Q: The target is a sigma factor from Micromonospora, possibly just one domain of it: MDGAEPAFEEFVRARWTSPVRYGYVLTGSPHDAADLAQEALARLGSAWPRVVRRDNPDAYVRTTMARLHISW

The starting binder is a nanobody: QVQLQESGGGLVQPGGSLRLSCAASGFTLSMYNTGWFRQAPGKEREFVAASYFLDRSTNYADSVKGRFTISTDNAKNTVYLQMNSLNSGDTAVYYCAAQNFLRSGPFDESTVRYWGQGTQVTVSS

Co-folded model of the target and the binder:
Amino acid sequence: MDGAEPAFEEFVRARWTSPVRYGYVLTGSPHDAADLAQEALARLGSAWPRVVRRDNPDAYVRTTMARLHISW
Amino acid sequence: QVQLQESGGGLVQPGGSLRLSCAASGFTLSMYNTGWFRQAPGKEREFVAASYFLDRSTNYADSVKGRFTISTDNAKNTVYLQMNSLNSGDTAVYYCAAQNFLRSGPFDESTVRYWGQGTQVTVSS
């Protein structure tokens, strides 16, 4: 899917601060927190139809960030 | 494979118009701050225009304000630069750029995540 769904974009605009704060907790760096949060939100975008119907998007982002951080 | 691909460049007479397109593949462009830079022969690459994801605001270099308009078509994963009232000072290679929307600060070369390959615009009589 090349374009983002409007509901996904509105979710991101409404909820972006939480992933950034969590990224700060994980990394201690505003630069790294922003990059970590961006990557996790991008992955949510690819999974959005499944996650919004069957799961919790906020929890998905947090779990993804924790897993990405361990890998970095 | 992440890619930005510009198109729409060419030769145009002074006072004319062109619309540049920049299509993204491998990522969702609408979730990035997007922009255009240009580089004239013998000069450094300079900022032209930007569109910001969070507040949907736009910003333009003083030299192009009122003449150029940045816009997006999210369904096509594409950003555009409409260029009107072109003059010889607009002759340059134009580059599409994408920046993580969560990076603070001005849209500049140090914060660009993805660059396009460039498309030539030539304004001559």

How does it sit on the target?

A: The structures here are computed rather than measured, so every effect on binding is a prediction. Numbering is sequential along each chain, not an antibody scheme.

The nanobody lies against the target's helices. Met31 in CDR1 rests on target Phe8, Leu41 and Ala42. In CDR2, Phe53 covers target Glu9, Val12 and Arg13, while Leu54 meets target Trp16. From CDR3, Phe101 and Leu102 lie against target Trp16 and Gln38, and Asn100 and Arg103 reach target Asp35.

Q: What does S57T do?

A: The rank is about the same, so the start remains the running best. Neither serine nor threonine at this CDR2 position keeps in contact with the target.

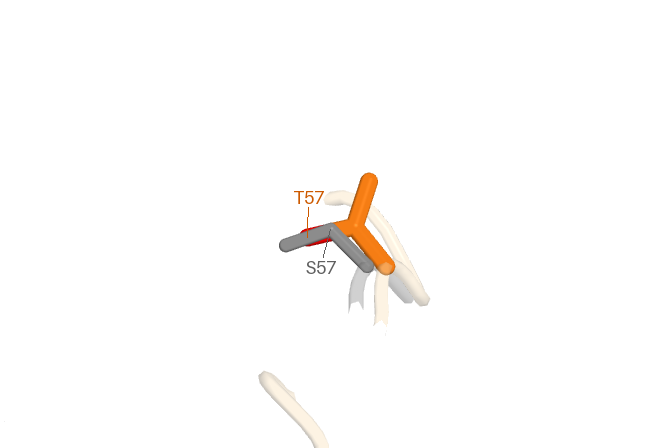
S57T, with the old side chain gray and the new one orange; target residues, blue in close-ups, are too distant to appear here. Only one of the repeated predictions is pictured each time, with dashes for its possible hydrogen bonds; only those that persist from model to model count as bonds in the text.

Q: And F53W?

A: It ranks higher and becomes the running best. Tryptophan keeps phenylalanine's contacts with target Glu9, Val12 and Arg13, including the backbone hydrogen bond to Arg13. Binder Leu54 now engages that arginine as binder Arg56 stops leaning on it, and binder Met31 reaches target Val12. The larger ring may help its neighbours settle against the helix.

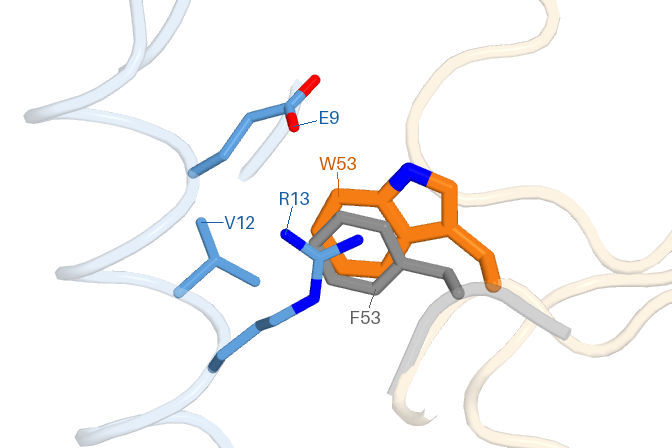
F53W beside target Glu9, Val12 and Arg13.

Q: What about L54D, N100S and F101Q together?

A: The design ranks far lower. It has no reliable placement, so its contacts are unknown. Binder Leu54 and Phe101 both lie on target Trp16, and polar replacements plausibly suit that surface poorly, but no single swap can be blamed.

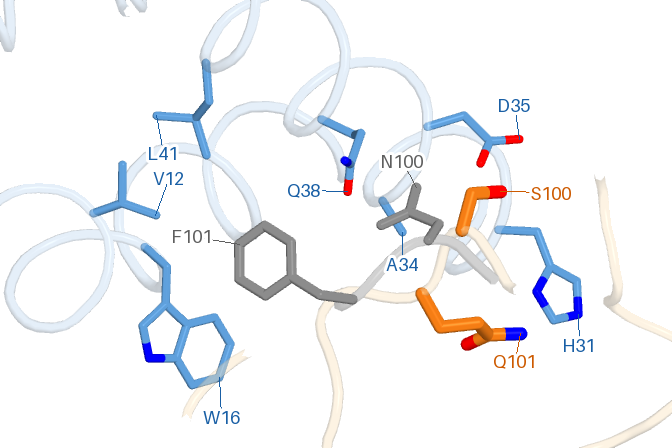
F101Q and N100S laid onto the earlier pose, near target Val12, Trp16, Asp35 and Gln38.

Q: How does F101L fare?

A: The modelled interaction gets weaker. Leucine still holds target Gln38 but loses the ring's contacts with target Val12, Trp16 and Leu41. In this setting, it seems too small to span that hydrophobic patch.

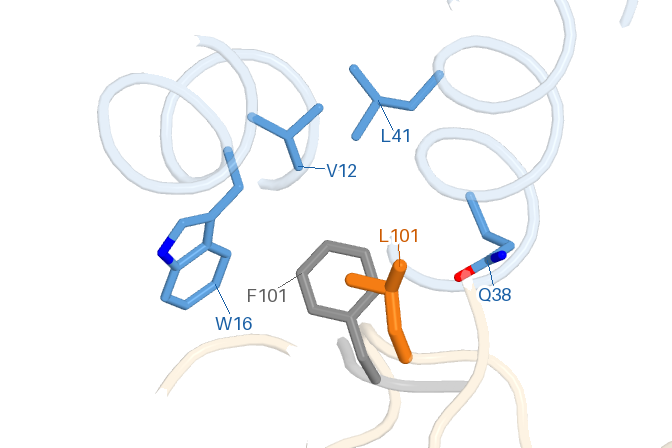
F101L with target Val12, Trp16, Gln38 and Leu41.

Q: What happens with M31N in CDR1?

A: It is inferior by the score. The backbone hydrogen bond to target Gln38 survives, but the packing against target Phe8, Val12, Leu41 and Ala42 disappears. A short polar amide probably cannot fill a greasy site as flexible methionine does.

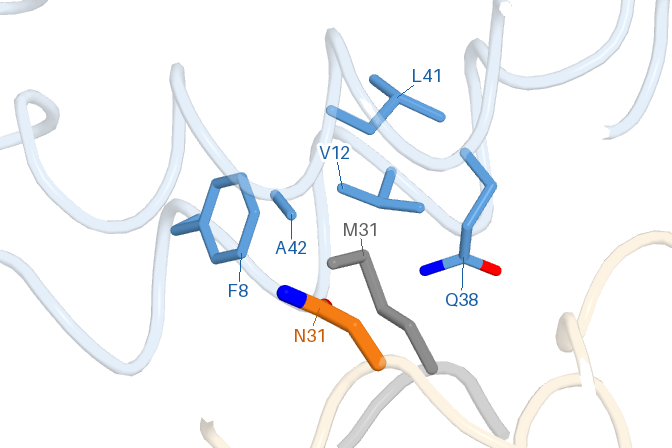
M31N among target Phe8, Val12, Gln38, Leu41 and Ala42.

Q: And next door, Y32F?

A: The ranking holds level, and the swap is not kept. Either ring only grazes target Gln38, so the hydroxyl has no evident job at the interface.

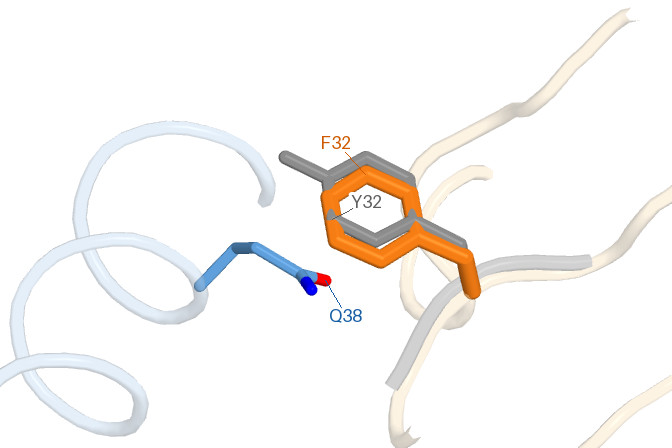
Y32F beside target Gln38.

Q: Suppose a step combines Y32H, L54W and R103H?

A: That ranks far lower, with no dependable pose. Tryptophan may crowd leucine's place by target Arg13 and Trp16, and mostly neutral histidine is unlikely to replace arginine's salt bridge to target Asp35. Their effects cannot be separated here.

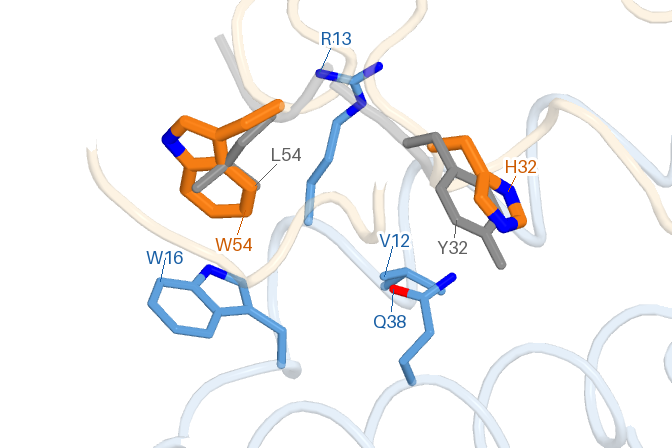
L54W and Y32H with target Val12, Arg13, Trp16 and Gln38.

Q: What does N100F do in CDR3?

A: It ranks lower. Asparagine hydrogen-bonds to target Asp35 and the backbone of target Ala34, whereas phenylalanine merely rests against target Asp35 and Gln38. A bulky nonpolar ring is probably a poor match for this polar spot.

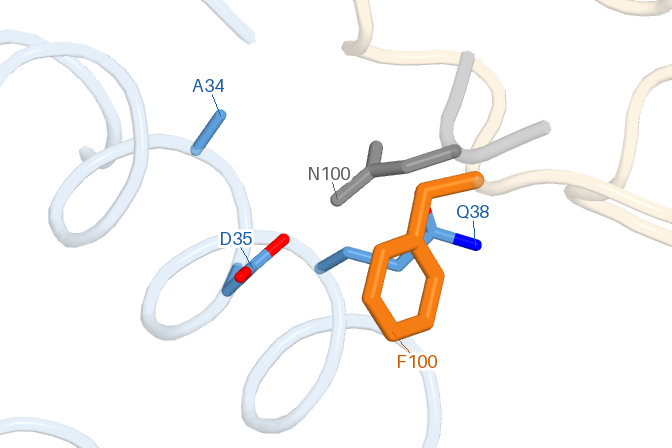
N100F near target Ala34, Asp35 and Gln38.

Q: How about Y32F, F101R and L102F?

A: Together they weaken the modelled interaction. Binder Phe32 settles onto target Gln38, and Phe102 trades target Ala34 and Ala37 for Leu41. Binder Arg101 only brushes the surface, giving up target Trp16 and Leu41. Putting a charge on that hydrophobic patch may contribute, though this step does not isolate it.

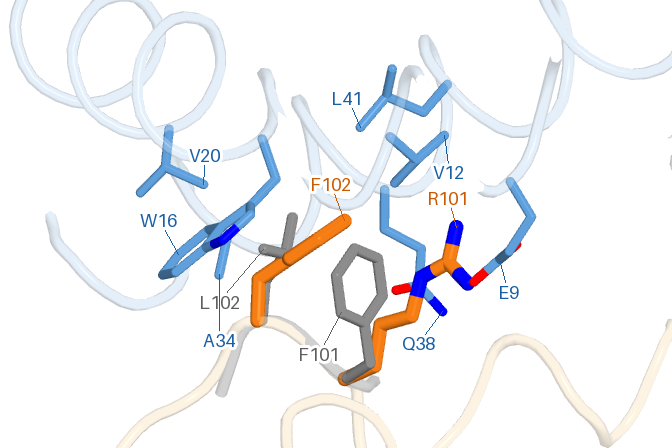
L102F and F101R with target Val12, Trp16, Val20, Gln38 and Leu41.

Q: And L54F by itself?

A: It is far inferior by the score. Leucine fits against target Arg13 and Trp16, while the variant cannot be placed with confidence. Since both side chains are hydrophobic, size or shape is the likely issue.

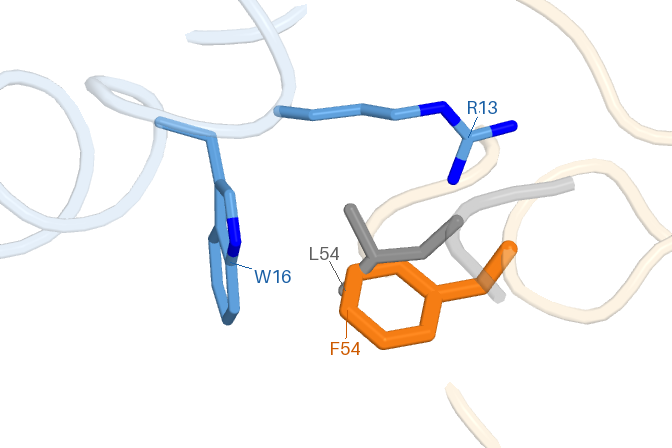
L54F beside target Arg13 and Trp16.

Q: What comes of Y32H, L102F and R103W?

A: The combination ranks lower. Binder His32 skims target Gln38 as tyrosine does, while Phe102 loses target Ala37 and Gln38. Binder Trp103 keeps only target Ala34, forfeiting the hydrogen bond to target His31 and the salt bridge to Asp35. Either CDR3 swap could account for the drop.

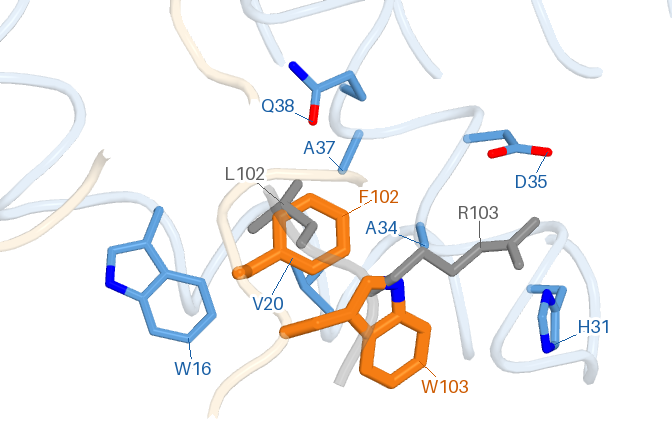
L102F and R103W with target Trp16, Val20, His31, Ala34 and Asp35.

Q: What about Y32F, R56G and N100S?

A: The rank hardly moves, and none is carried forward. Glycine removes a positive charge near target Arg13, and binder Phe32 stays peripheral. Serine hydrogen-bonds to target Gln38 instead of Ala34 and Asp35, while binder Phe101 loses its backbone bond to that glutamine. Gains and losses may cancel, or each may be small.

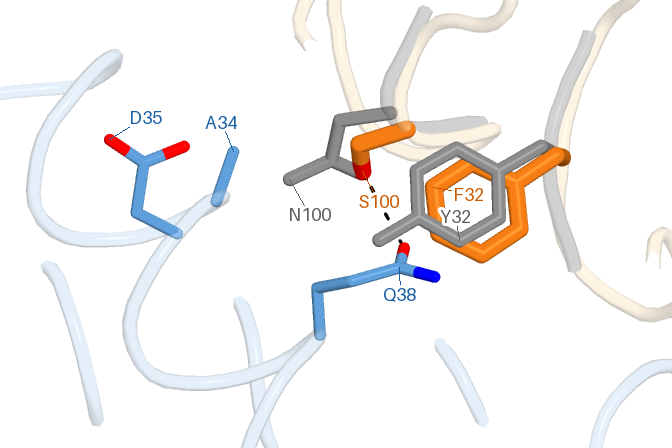
N100S and Y32F near target Ala34, Asp35 and Gln38.

Q: How does W53V compare?

A: The modelled interaction weakens. Valine keeps the backbone hydrogen bond to target Arg13 but none of the ring's packing on target Glu9, Val12 and Arg13. Binder Leu54 also lets go of that arginine, suggesting that in this design the ring supports its neighbour.

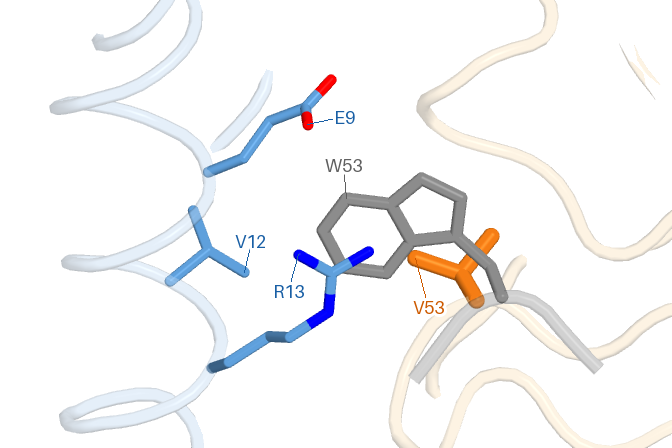
W53V with target Glu9, Val12 and Arg13.

Q: And M31D?

A: It ranks far lower, and no trustworthy pose emerges. Aspartate would bring a charge among target Phe8, Val12 and Leu41, where shedding its water is probably costly. That agrees with the milder loss from neutral asparagine.

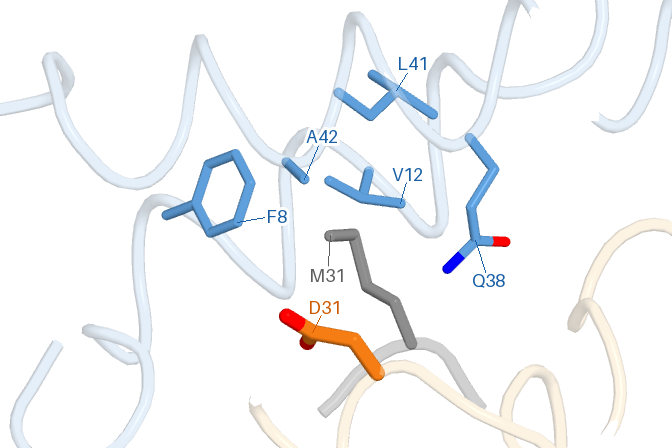
M31D laid onto the earlier pose, among target Phe8, Val12, Leu41 and Ala42.

Q: What does L102F do alone?

A: By the score, it is inferior. The ring keeps target Trp16, Val20 and Ala34 but loses Ala37 and Gln38, and binder Trp53 comes away from target Arg13. Branched leucine seems to fit here better than a flat ring.

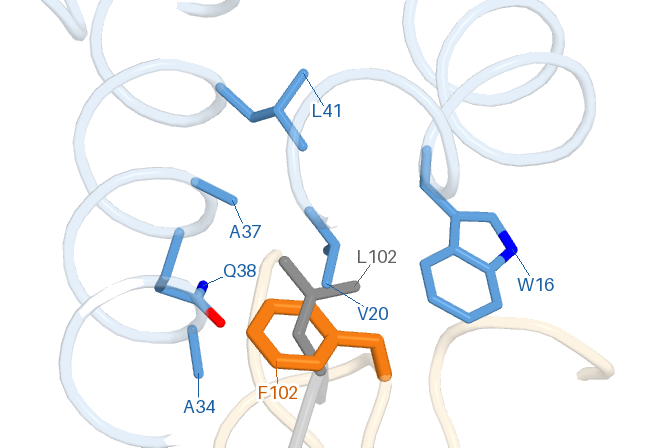
L102F with target Trp16, Val20, Ala34, Ala37 and Gln38.

Q: What about S30I, Q99R and S104R?

A: This step ranks higher, and all three join F53W in the running best. Isoleucine exchanges serine's hydrogen bond to target Glu9 for packing against target Glu5 and Glu9, whose side chains have nonpolar stems. Neither CDR3 arginine makes a lasting contact, though their charge might complement the site's acidic residues from a distance. The credit cannot be assigned to one swap.

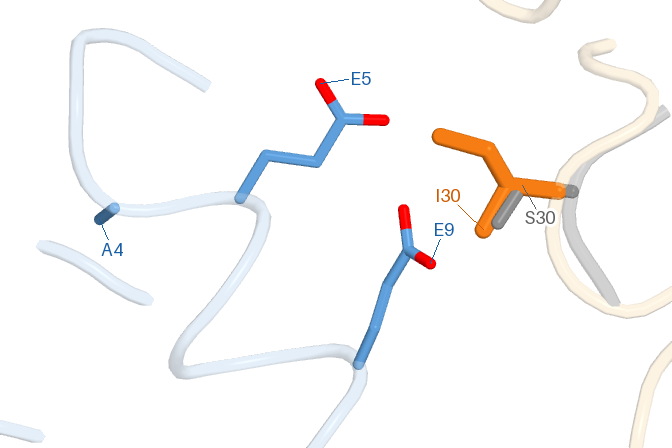
S30I beside target Ala4, Glu5 and Glu9.

Q: And Y32F on this background?

A: It is superior by the score and enters the running best. The ring still only grazes target Gln38, so the contacts do not explain why a previously neutral swap now helps.

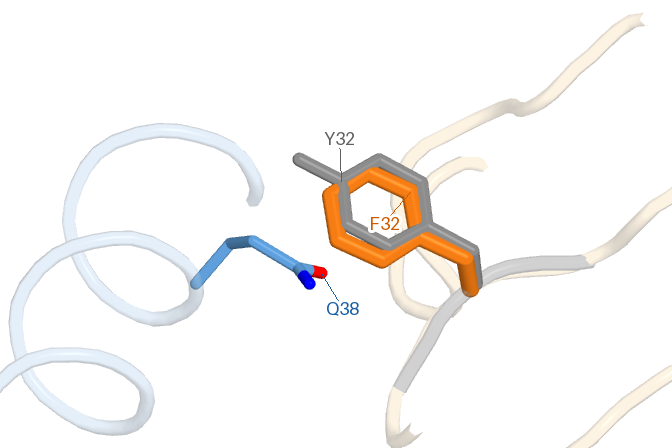
Y32F next to target Gln38.

Q: How do I30V, F32P and L54F fare?

A: The modelled interaction gets much weaker. Binder Val30 shifts from target Glu5 and Glu9 to Phe8, binder Pro32 makes no stable contact, and Phe54 stops packing against target Arg13. Binder Arg103 also loses its salt bridge. L54F is a suspect given its earlier result alone, and proline may distort CDR1.

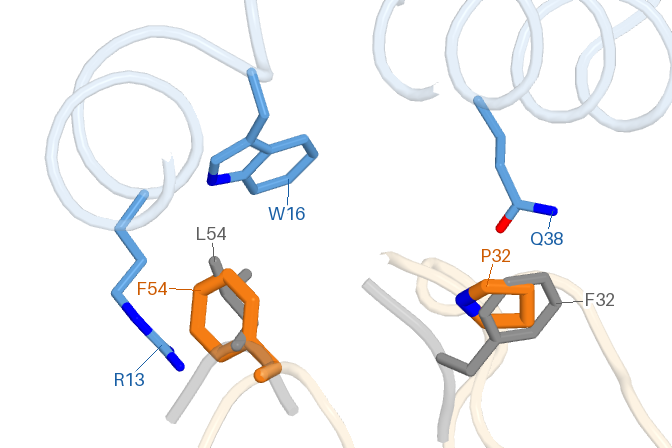
L54F and F32P with target Arg13, Trp16 and Gln38.

Q: What happens with W53S, S57T and F101L?

A: The design ranks about level, so the running best stands. Binder Ser53 and Leu101 keep only their backbone hydrogen bonds, to target Arg13 and Gln38 respectively, and binder Thr57 stays off the interface. Binder Ile30, Met31 and Arg56 gain contacts with target Phe8, Gln38 and Arg13, in that order. These may compensate, but they do not clearly explain why losing both rings is tolerated here.

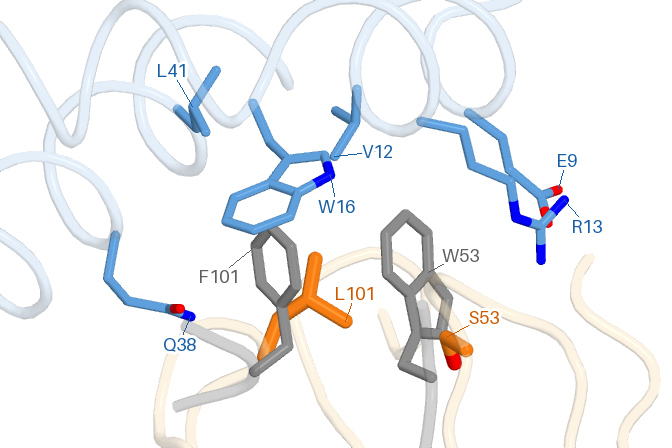
F101L and W53S with target Glu9, Val12, Arg13, Trp16, Gln38 and Leu41.

Q: Which design is best overall?

A: The one carrying S30I, Y32F, F53W, Q99R and S104R. It ranks far higher than the start, and its interface is predicted with confidence: QVQLQESGGGLVQPGGSLRLSCAASGFTLIMFNTGWFRQAPGKEREFVAASYWLDRSTNYADSVKGRFTISTDNAKNTVYLQMNSLNSGDTAVYYCAARNFLRRGPFDESTVRYWGQGTQVTVSS

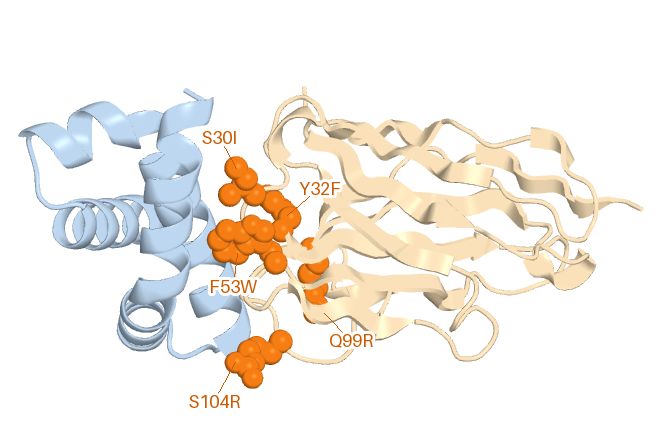
The final complex, with the target pale blue, the binder pale orange and side chains that differ from the start as orange spheres.

Q: So what does this target want from a binder?

A: The predictions favor well-fitted hydrophobic side chains at the centre: binder Met31 against target Phe8, Val12, Leu41 and Ala42, and leucines at binder positions 54 and 102 against target Trp16. They also favor binder Trp53 and Phe101 around target Val12, although one combination does without both at little cost.

At the polar edge, they favor binder Arg103 pairing with target Asp35 and a small polar residue at binder position 100, though the evidence for arginine comes only from combined swaps. Binder Ile30, Arg99 and Arg104 help as a group, and Phe32 helps once they are present.

The things to avoid on the binder are polar or charged residues at 31 and probably 101, and aromatic rings at 54, 100 and 102.